Mutations in a nanobody modeled against Paracoccaceae ribonuclease H

The starting design was a 113-residue nanobody (VHH) that lay across a loop, strands and a helix of ribonuclease H from Paracoccaceae. All structures and binding effects described here were computed and would need experimental confirmation.

Target sequence: MNKAMTAALPPVPTCIVIYTGSSCQTQSEVGGHAAILCRYIDGELAKRMDRTGGDAQTTNNRMDMVAVIEGLKQIKLDEALPIFIVCGAQIIVRGMTEWLPGWIAKGWCNGKGEKIGNVDLWQEIIELCNGLNVTFLHASGHSGGPLQEEAHRLAVKARGQRKTRNVKFIKGEPA

Starting binder sequence: EVQLVESGGGVVQPGGSLRLSCVASRISFFNGVMAWYRQTPGNQRDWLATIINGGNNEYADSVKGRFTVSRDNAKNTVYLQMNSLRPEDTALYYCRDANSDYWGQGTLVTVSS

Predicted structure:
């Protein structure tokens, strides 16, 4: 039994949720990323903005992280609302929630002394989260819901874009 | 597939306390976001609190200062500690896994003299 995408409630009634998606063609290395930003007020979607972009040479992991970064860039300074970032990649959630202190303490190396990949992007995410109430969530399988699936579709469509694009929506209107 | 089972409901006098439990099965809720709601007949479910692992928990104004959420990850359990209970707290209480949007069946709390 399927429910409309609007049946899913935000984690708290008043918050911002950023649904992130990525796509990368392994052989061509052409990638895309997407962030769907939703502001909820009292359980109701008040505003939506989509931000998409592409990269001619990249990886899935980098595109996942860029989606997070491009979403966070849309958040105003000193935003007081809690922010939830929904990621398809568990490595981002685990990195931000459990591994970062160890990586930083070891000069951006793992427990085996090997240098962590994508340090540039990890550092950018940390900087963007500074001063904000951000929580990272992993969306597993179909449980990510329609907006997480849409973020992926937008990322696929965005492969090869040279510049990021923003689309704002009036409450309740689709892209 | 997530299964959530609430327990700890019962009858209590005004001013009393109860602790509700919500046990999750079949998934780890590490890094999960869990929430408590309540519902009276004929009304929508009211949000009460959201417990965020590694972050600040959030509370509805109506329960702030009286209700506290906590979790025990080893037992896959979240708790709702309810203090200074009032007759208007009488409701069916639900937990929800916000990551997957699964709900428990609820546990009844009655606050009556």
């Amino acid at each position: 039994m399927n429910k409309a995408m609007t049946a899913a409630l935000p984690p708290v009634p008043t918050c911002i949720v950023i649904y992130t998606g990525s796509s990368c063609q392994t052989q061509s290395e052409v990638g895309g990323h997407a962030a769907i930003l939703c502001r909820y007020i009292d359980g109701e979607l008040a505003k939506r903005m989509d931000r998409t972009g592409g990269d001619a040479q990249t990886t899935n992991n980098r595109m996942d992280m860029v989606a997070v970064i491009e979403g966070l860039k849309q958040i105003k300074l000193d935003e007081a609302l809690p922010i939830f970032i929904v990621c398809g990649a568990q490595i981002i959630v685990r990195g931000m929630t459990e591994w970062l202190p160890g990586w930083i303490a070891k000069g951006w190396c793992n427990g085996k002394g090997e240098k962590i990949g994508n340090v540039d992007l990890w550092q950018e995410i940390i900087e963007l989260c500074n001063g904000l109430n951000v929580t990272f969530l992993h969306a597993s399988g179909h449980s990510g819901g329609p907006l997480q699936e849409e973020a992926h579709r937008l990322a696929v469509k965005a492969r090869g874009q040279r510049k990021t694009r923003n689309v704002k929506f009036i409450k309740g209107e689709p892209a | 597939e997530v299964q959530l089972v609430e327990s700890g409901g019962g009858v209590v006098q005004p001013g009393g306390s109860l602790r509700l439990s919500c046990v999750a099965s079949r998934i780890s809720f590490f890094n999960g976001v869990m929430a408590w709601y309540r519902q009276t007949p004929g009304n929508q479910r009211d949000w009460l609190a959201t417990i965020i692992n590694g972050g600040n928990n959030e509370y509805a104004d109506s329960v702030k200062g009286r209700f506290t959420v906590s979790r025990d990850n080893a037992k896959n359990t979240v708790y709702l500690q309810m203090n200074s209970l009032r007759p208007e707290d009488t409701a069916l209480y639900y937990c929800r896994d916000a990551n997957s949007d699964y709900w428990g069946q609820g546990t009844l709390v009655t606050v009556s003299s």

Numbering is sequential along each chain rather than by an antibody scheme. Binder Y37, W47, T50, E58, R96, A98 and W103 met the target's L9–P13 loop. Binder V33 and I52 covered target strand residues F84, T135 and L137, while binder F30 and N31 reached target helix residues E98 and T97. Each trial mutated the incumbent, the best design so far, and was compared with it.

In trial 1, the binder with T50V in CDR2 and S100T in CDR3 was expected to bind far less avidly than the incumbent. Binder T50 had hydrogen-bonded to the backbone of target P11 and rested against V12, whereas binder S100 only grazed target S143. Valine keeps threonine's shape without its hydroxyl, so the lost bond was a plausible cause, but the variant could not be placed reliably.

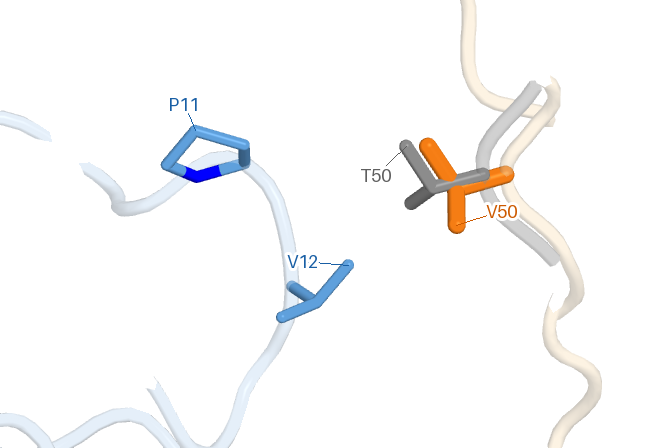
T50V beside target P11 and V12, with the old side chain gray, the new one orange and target residues blue. Only one of the repeated predictions is pictured each time, with dashes for its possible hydrogen bonds; the description keeps to bonds found in a majority of the models.

In trial 2, I52F and R96T greatly weakened the predicted interaction, leaving no dependable pose. Binder I52 had contacted target F84 and T135, and binder R96 had lain along target L9, hydrogen-bonding to the L9 and P10 backbone. Threonine was probably too short to do likewise, and phenylalanine may have crowded the strands.

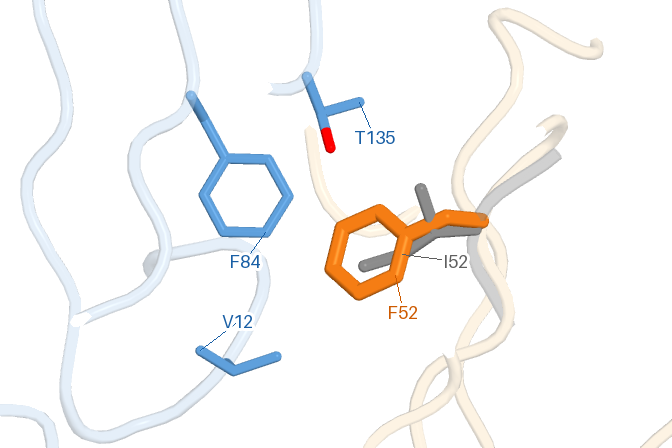
I52F near target V12, F84 and T135, with the variant laid onto the earlier pose.

Trial 3 paired T50V with D101N, and predicted affinity fell sharply. No credible pose emerged. Because binder D101 in CDR3 had only brushed target A7 and A8, suspicion again fell on the missing hydroxyl at binder position 50.

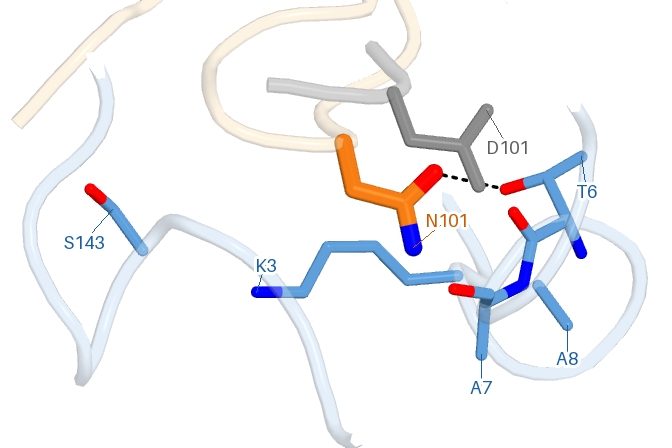
D101N near target T6, A7 and A8.

In trial 4, the N31Y, I52L and G54N variant showed poorer predicted binding. In CDR1, binder Y31 gave up asparagine's hydrogen bond to target T97 for packing against V93 and R94 and bonds to R94 and E98. Binder L52 kept target F84 but lost T135, which binder N54 scarcely reached. These mixed changes did not explain the decline.

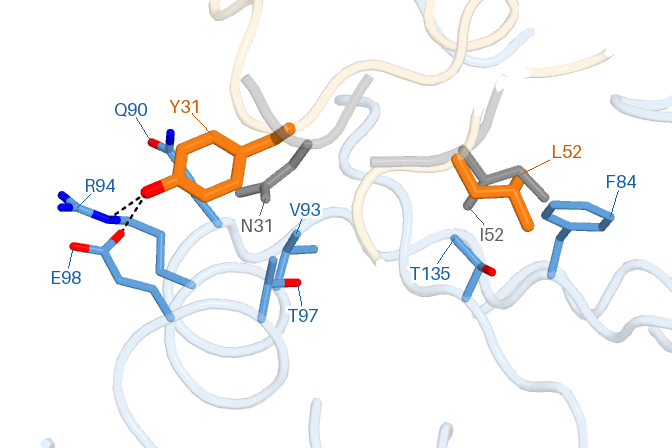
N31Y and I52L with target F84, V93, R94, T97, E98 and T135.

When F30I and R96K were modeled in trial 5, the complex was strongly destabilized and its pose became uncertain. Binder F30 had rested on target E98. Lysine preserved the charge at binder position 96 but lacked arginine's broad guanidinium group, which may be needed to bridge the target's loop carbonyls.

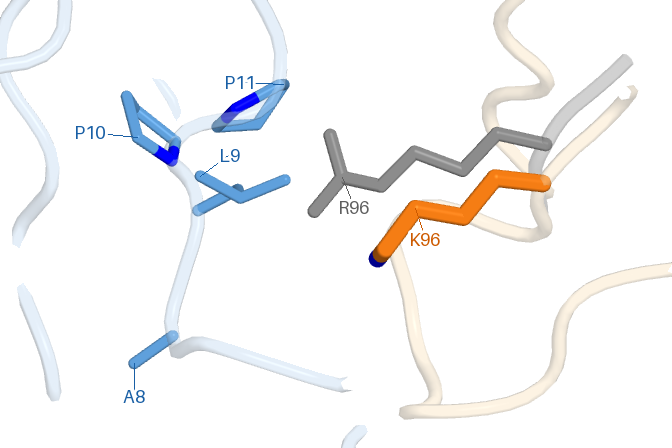
R96K beside target L9, P10 and P11.

In trial 6, the binder with T50G and I52L was expected to bind far less avidly, and it found no reliable position. Glycine removed both the hydroxyl that bonded to target P11 and the surface that met V12. I52L had been compatible with a pose in trial 4, making T50G the likelier cause.

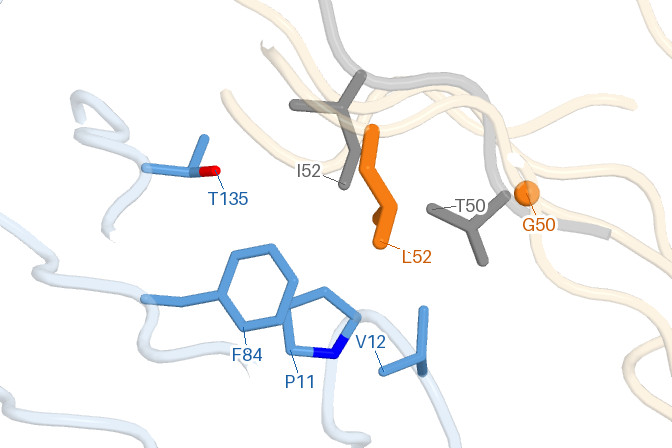
I52L and T50G with target P11, V12, F84 and T135.

In trial 7, F30R, N31F and E58Y strengthened the predicted interaction, and the variant became the incumbent. Binder R30 replaced packing on target E98 with a salt bridge, despite approaching the like-charged R94. Binder F31 exchanged the bond to target T97 for packing against V93, R94 and E98. In CDR2, binder Y58 kept glutamate's contact with target V12, added P82 and hydrogen-bonded to N133. The rings plausibly suited these partly nonpolar surfaces, although no mutation could be credited individually.

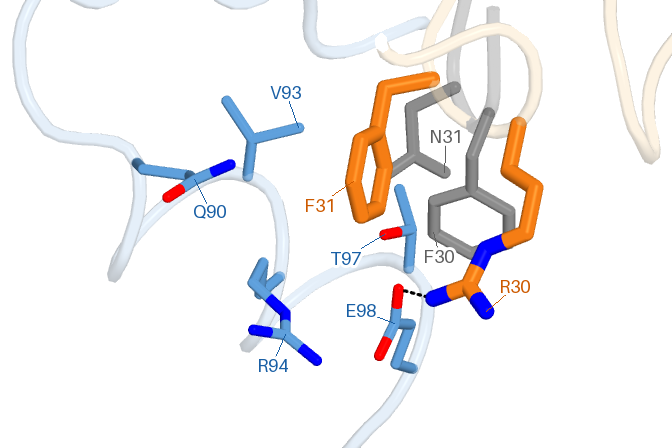
N31F and F30R with target V93, R94, T97 and E98.

Trial 8 introduced G54N and A98V, and predicted affinity rose, so both were carried forward. In CDR3, binder V98 packed against target P11, which alanine had only skimmed in the incumbent. Binder N54 made glancing contact with target T97, where glycine had made no lasting contact. Better nonpolar coverage of the proline was the more evident explanation.

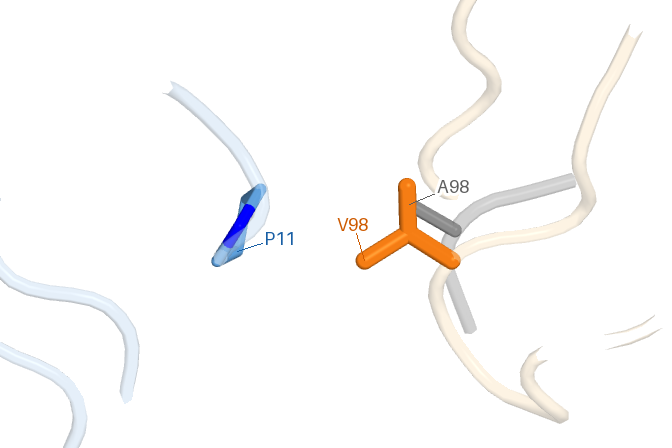
A98V beside target P11.

In trial 9, the I52A and N57T variant showed better predicted binding and became the incumbent. Binder A52 left target F84 and only grazed T135, while binder position 57 had no persistent contact before or after. The pose shifted, however. Binder N53 now hydrogen-bonded to the target F136 backbone, binder N54 bonded to target T135, and binder Y58 reached target F84. The smaller residue may have let CDR2 settle against the strands.

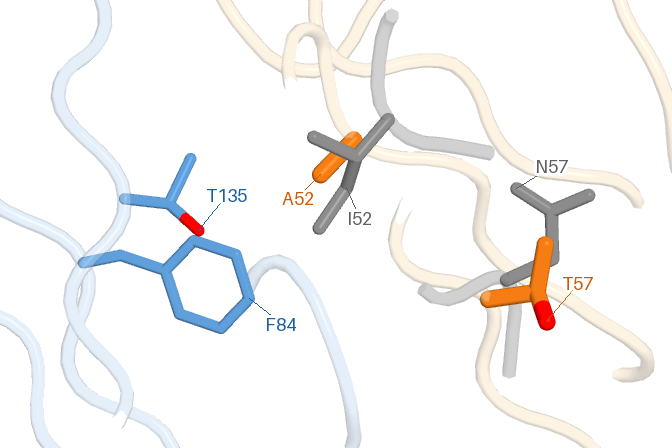
I52A and N57T with target F84 and T135.

When R30N and N53M were modeled in trial 10, the complex was destabilized. Binder N30 lost the salt bridge to target E98. Binder M53 lay against target V93 and T97 instead of bonding to the F136 backbone, and the bonds from binder N54 and N56 to target T135 and N133 also disappeared. The new packing apparently did not repay these polar losses.

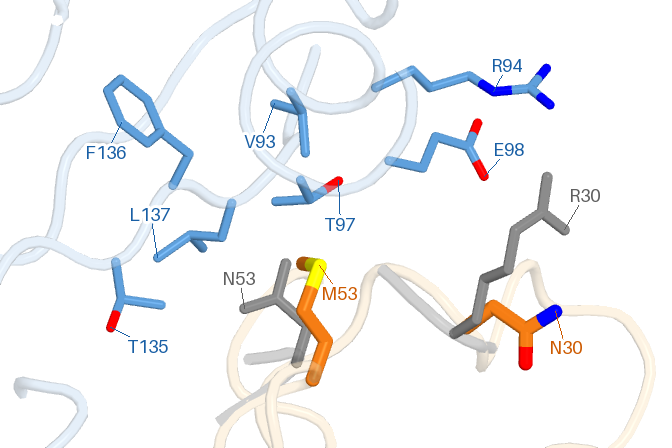
N53M and R30N with target V93, R94, T97, E98 and F136.

In trial 11, the binder with N53S and R96N was expected to bind far less avidly. Binder S53 retained the bond to target F136, but binder N96 lost hold of the L9–P10 segment, again implicating the removal of arginine. Binder F31 gained contacts with target Q90 and H138, while binder Y58 lost its bond to target N133 and binder N99 slipped off target L137.

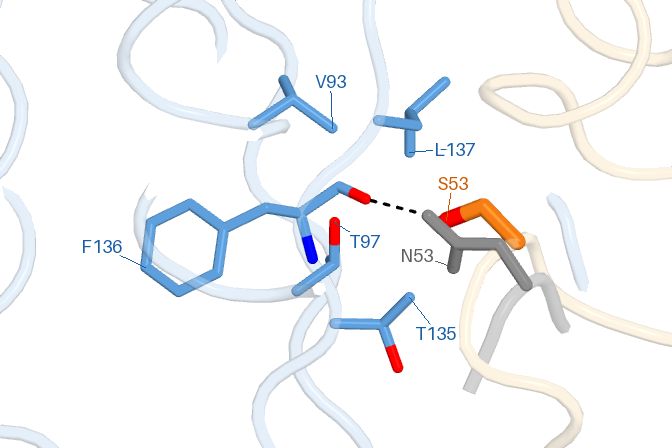
N53S with target T135, F136 and L137.

In trial 12, F31L and N99D left the predicted interaction about the same, and the incumbent was retained. Binder L31 still covered target R94 and E98, trading V93 for Q90 and T97. Binder D99 in CDR3, like asparagine, packed against target L137 and bonded to the H138 backbone. Both replacements seemed to preserve the relevant chemistry.

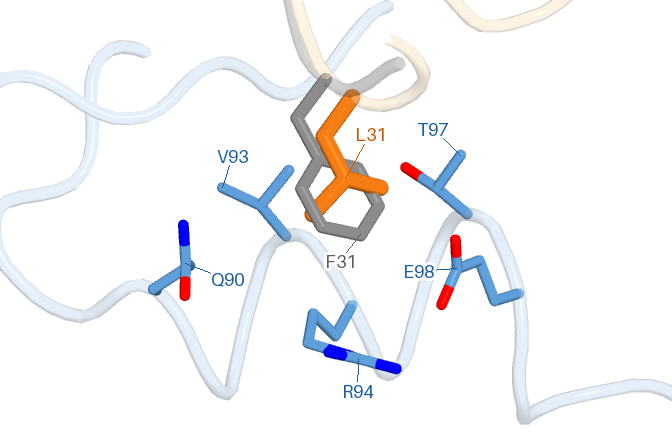
F31L with target Q90, V93, R94, T97 and E98.

Trial 13 combined N99W and D101A, and predicted affinity fell steeply. Binder W99 spread over target V86, L137, S143 and G144 but lost the H138 bond. Binder A101 brushed target T6, where aspartate had lacked stable contacts. Although binder F31 and V33 gained packing, binder N56 and Y58 lost their bonds to target N133, and binder R96 its bond to target L9. The bulky indole may have displaced the interface.

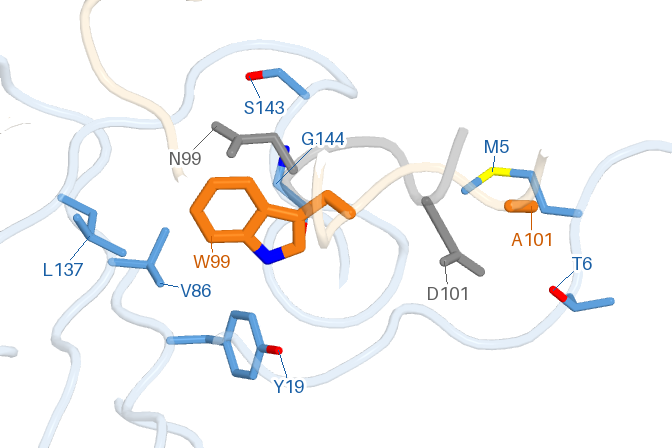
N99W and D101A with target T6, V86, L137, S143 and G144, with the old binder laid onto the new pose.

In trial 14, the V33M, N54Y and S100H variant showed much poorer predicted binding. In CDR1, binder M33 added target P11 and F84 to valine's L137 contact. Binder Y54 abandoned target T135 to pack against T97 and E98 and bond to E98, and binder H100 pressed more fully on target S143. Binder N53, N56 and Y58 all lost their strand hydrogen bonds, suggesting that the added bulk disturbed CDR2.

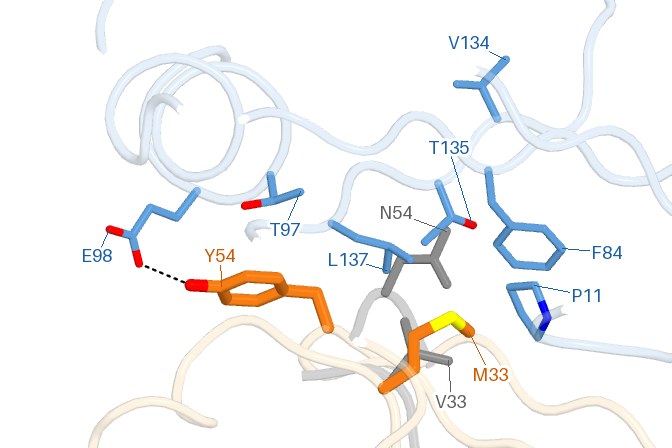
V33M and N54Y with target P11, F84, T97, E98, T135 and L137.

When Y58P and D101E were modeled in trial 15, the complex was strongly destabilized. Binder P58 kept only target V12, forfeiting P82, F84 and the N133 bond, and proline may also have strained the backbone. Binder E101 gained contact with target A8, evidently too little to compensate.

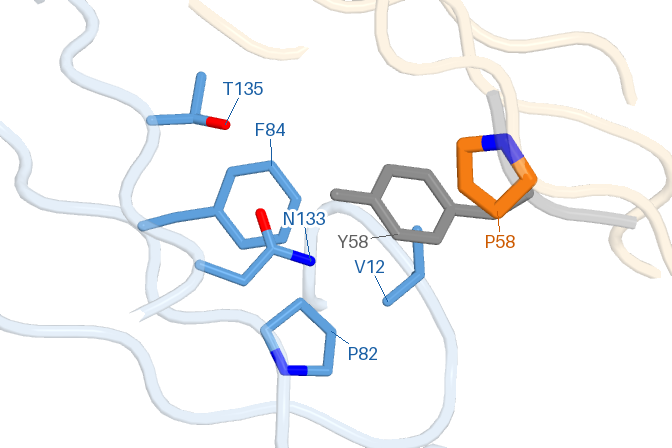
Y58P with target V12, P82, F84 and N133.

In trial 16, the binder with Y58T and V98M was expected to bind far less avidly, and no trustworthy pose was obtained. Threonine probably could not span target V12, P82, F84 and N133 as tyrosine had, while methionine may have been too long for valine's place against target P11.

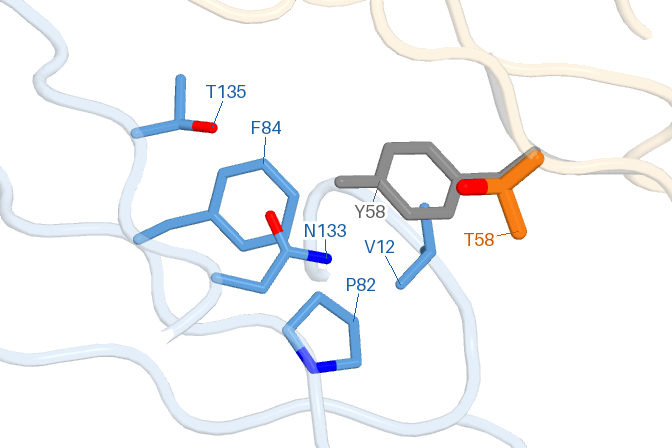
Y58T with target V12, P82, F84 and N133.

In trial 17, T50I and D101L greatly weakened the predicted interaction, and the pose was unresolved. Binder D101 had made no lasting contact, whereas isoleucine, like valine and glycine, could not supply the side-chain bond from binder position 50 to target P11.

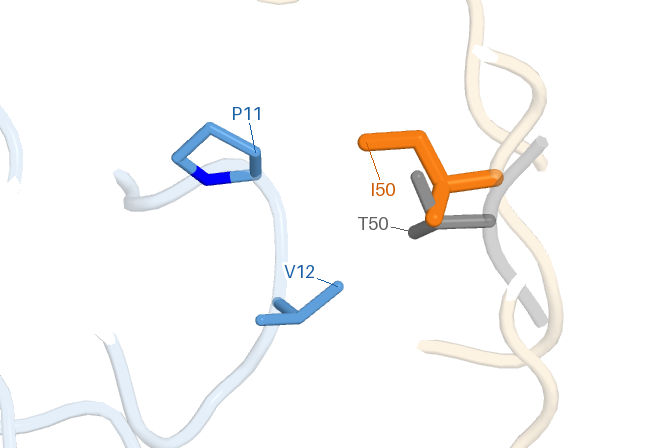
T50I beside target P11 and V12.

The best design overall came from trial 9 and carried F30R, N31F, I52A, G54N, N57T, E58Y and A98V. It was predicted to bind far better than the starting design, with a confidently modeled interface.

Final binder sequence: EVQLVESGGGVVQPGGSLRLSCVASRISFRFGVMAWYRQTPGNQRDWLATIANNGNTYYADSVKGRFTVSRDNAKNTVYLQMNSLRPEDTALYYCRDVNSDYWGQGTLVTVSS

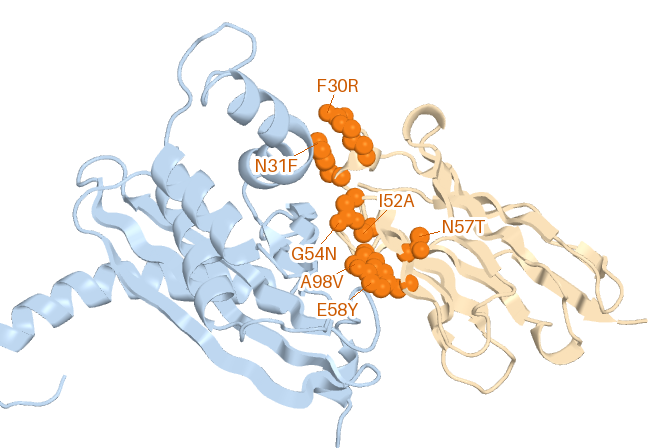
The final complex, with the target pale blue, the binder pale orange and side chains that differ from the start as orange spheres.

The predictions favored gripping the target's L9–P13 loop through backbone hydrogen bonds from binder T50 and R96, surrounded by packing from V98 and framework residues Y37, W47 and W103. Every variant replacing T50 or R96 fared far worse, although each carried a second mutation. Along the target strands, the models favored a small binder residue at 52, compact polar residues at 53, 54 and 56, and tyrosine at 58. Near target L137, they favored binder V33 and asparagine or aspartate at 99. At the target helix, they favored binder R30 opposite E98 and a hydrophobic phenylalanine or leucine at 31. They disfavored removing the binder's ring at 58 or adding bulk at 33, 53, 54 or 99, where extra packing came with lost hydrogen bonds.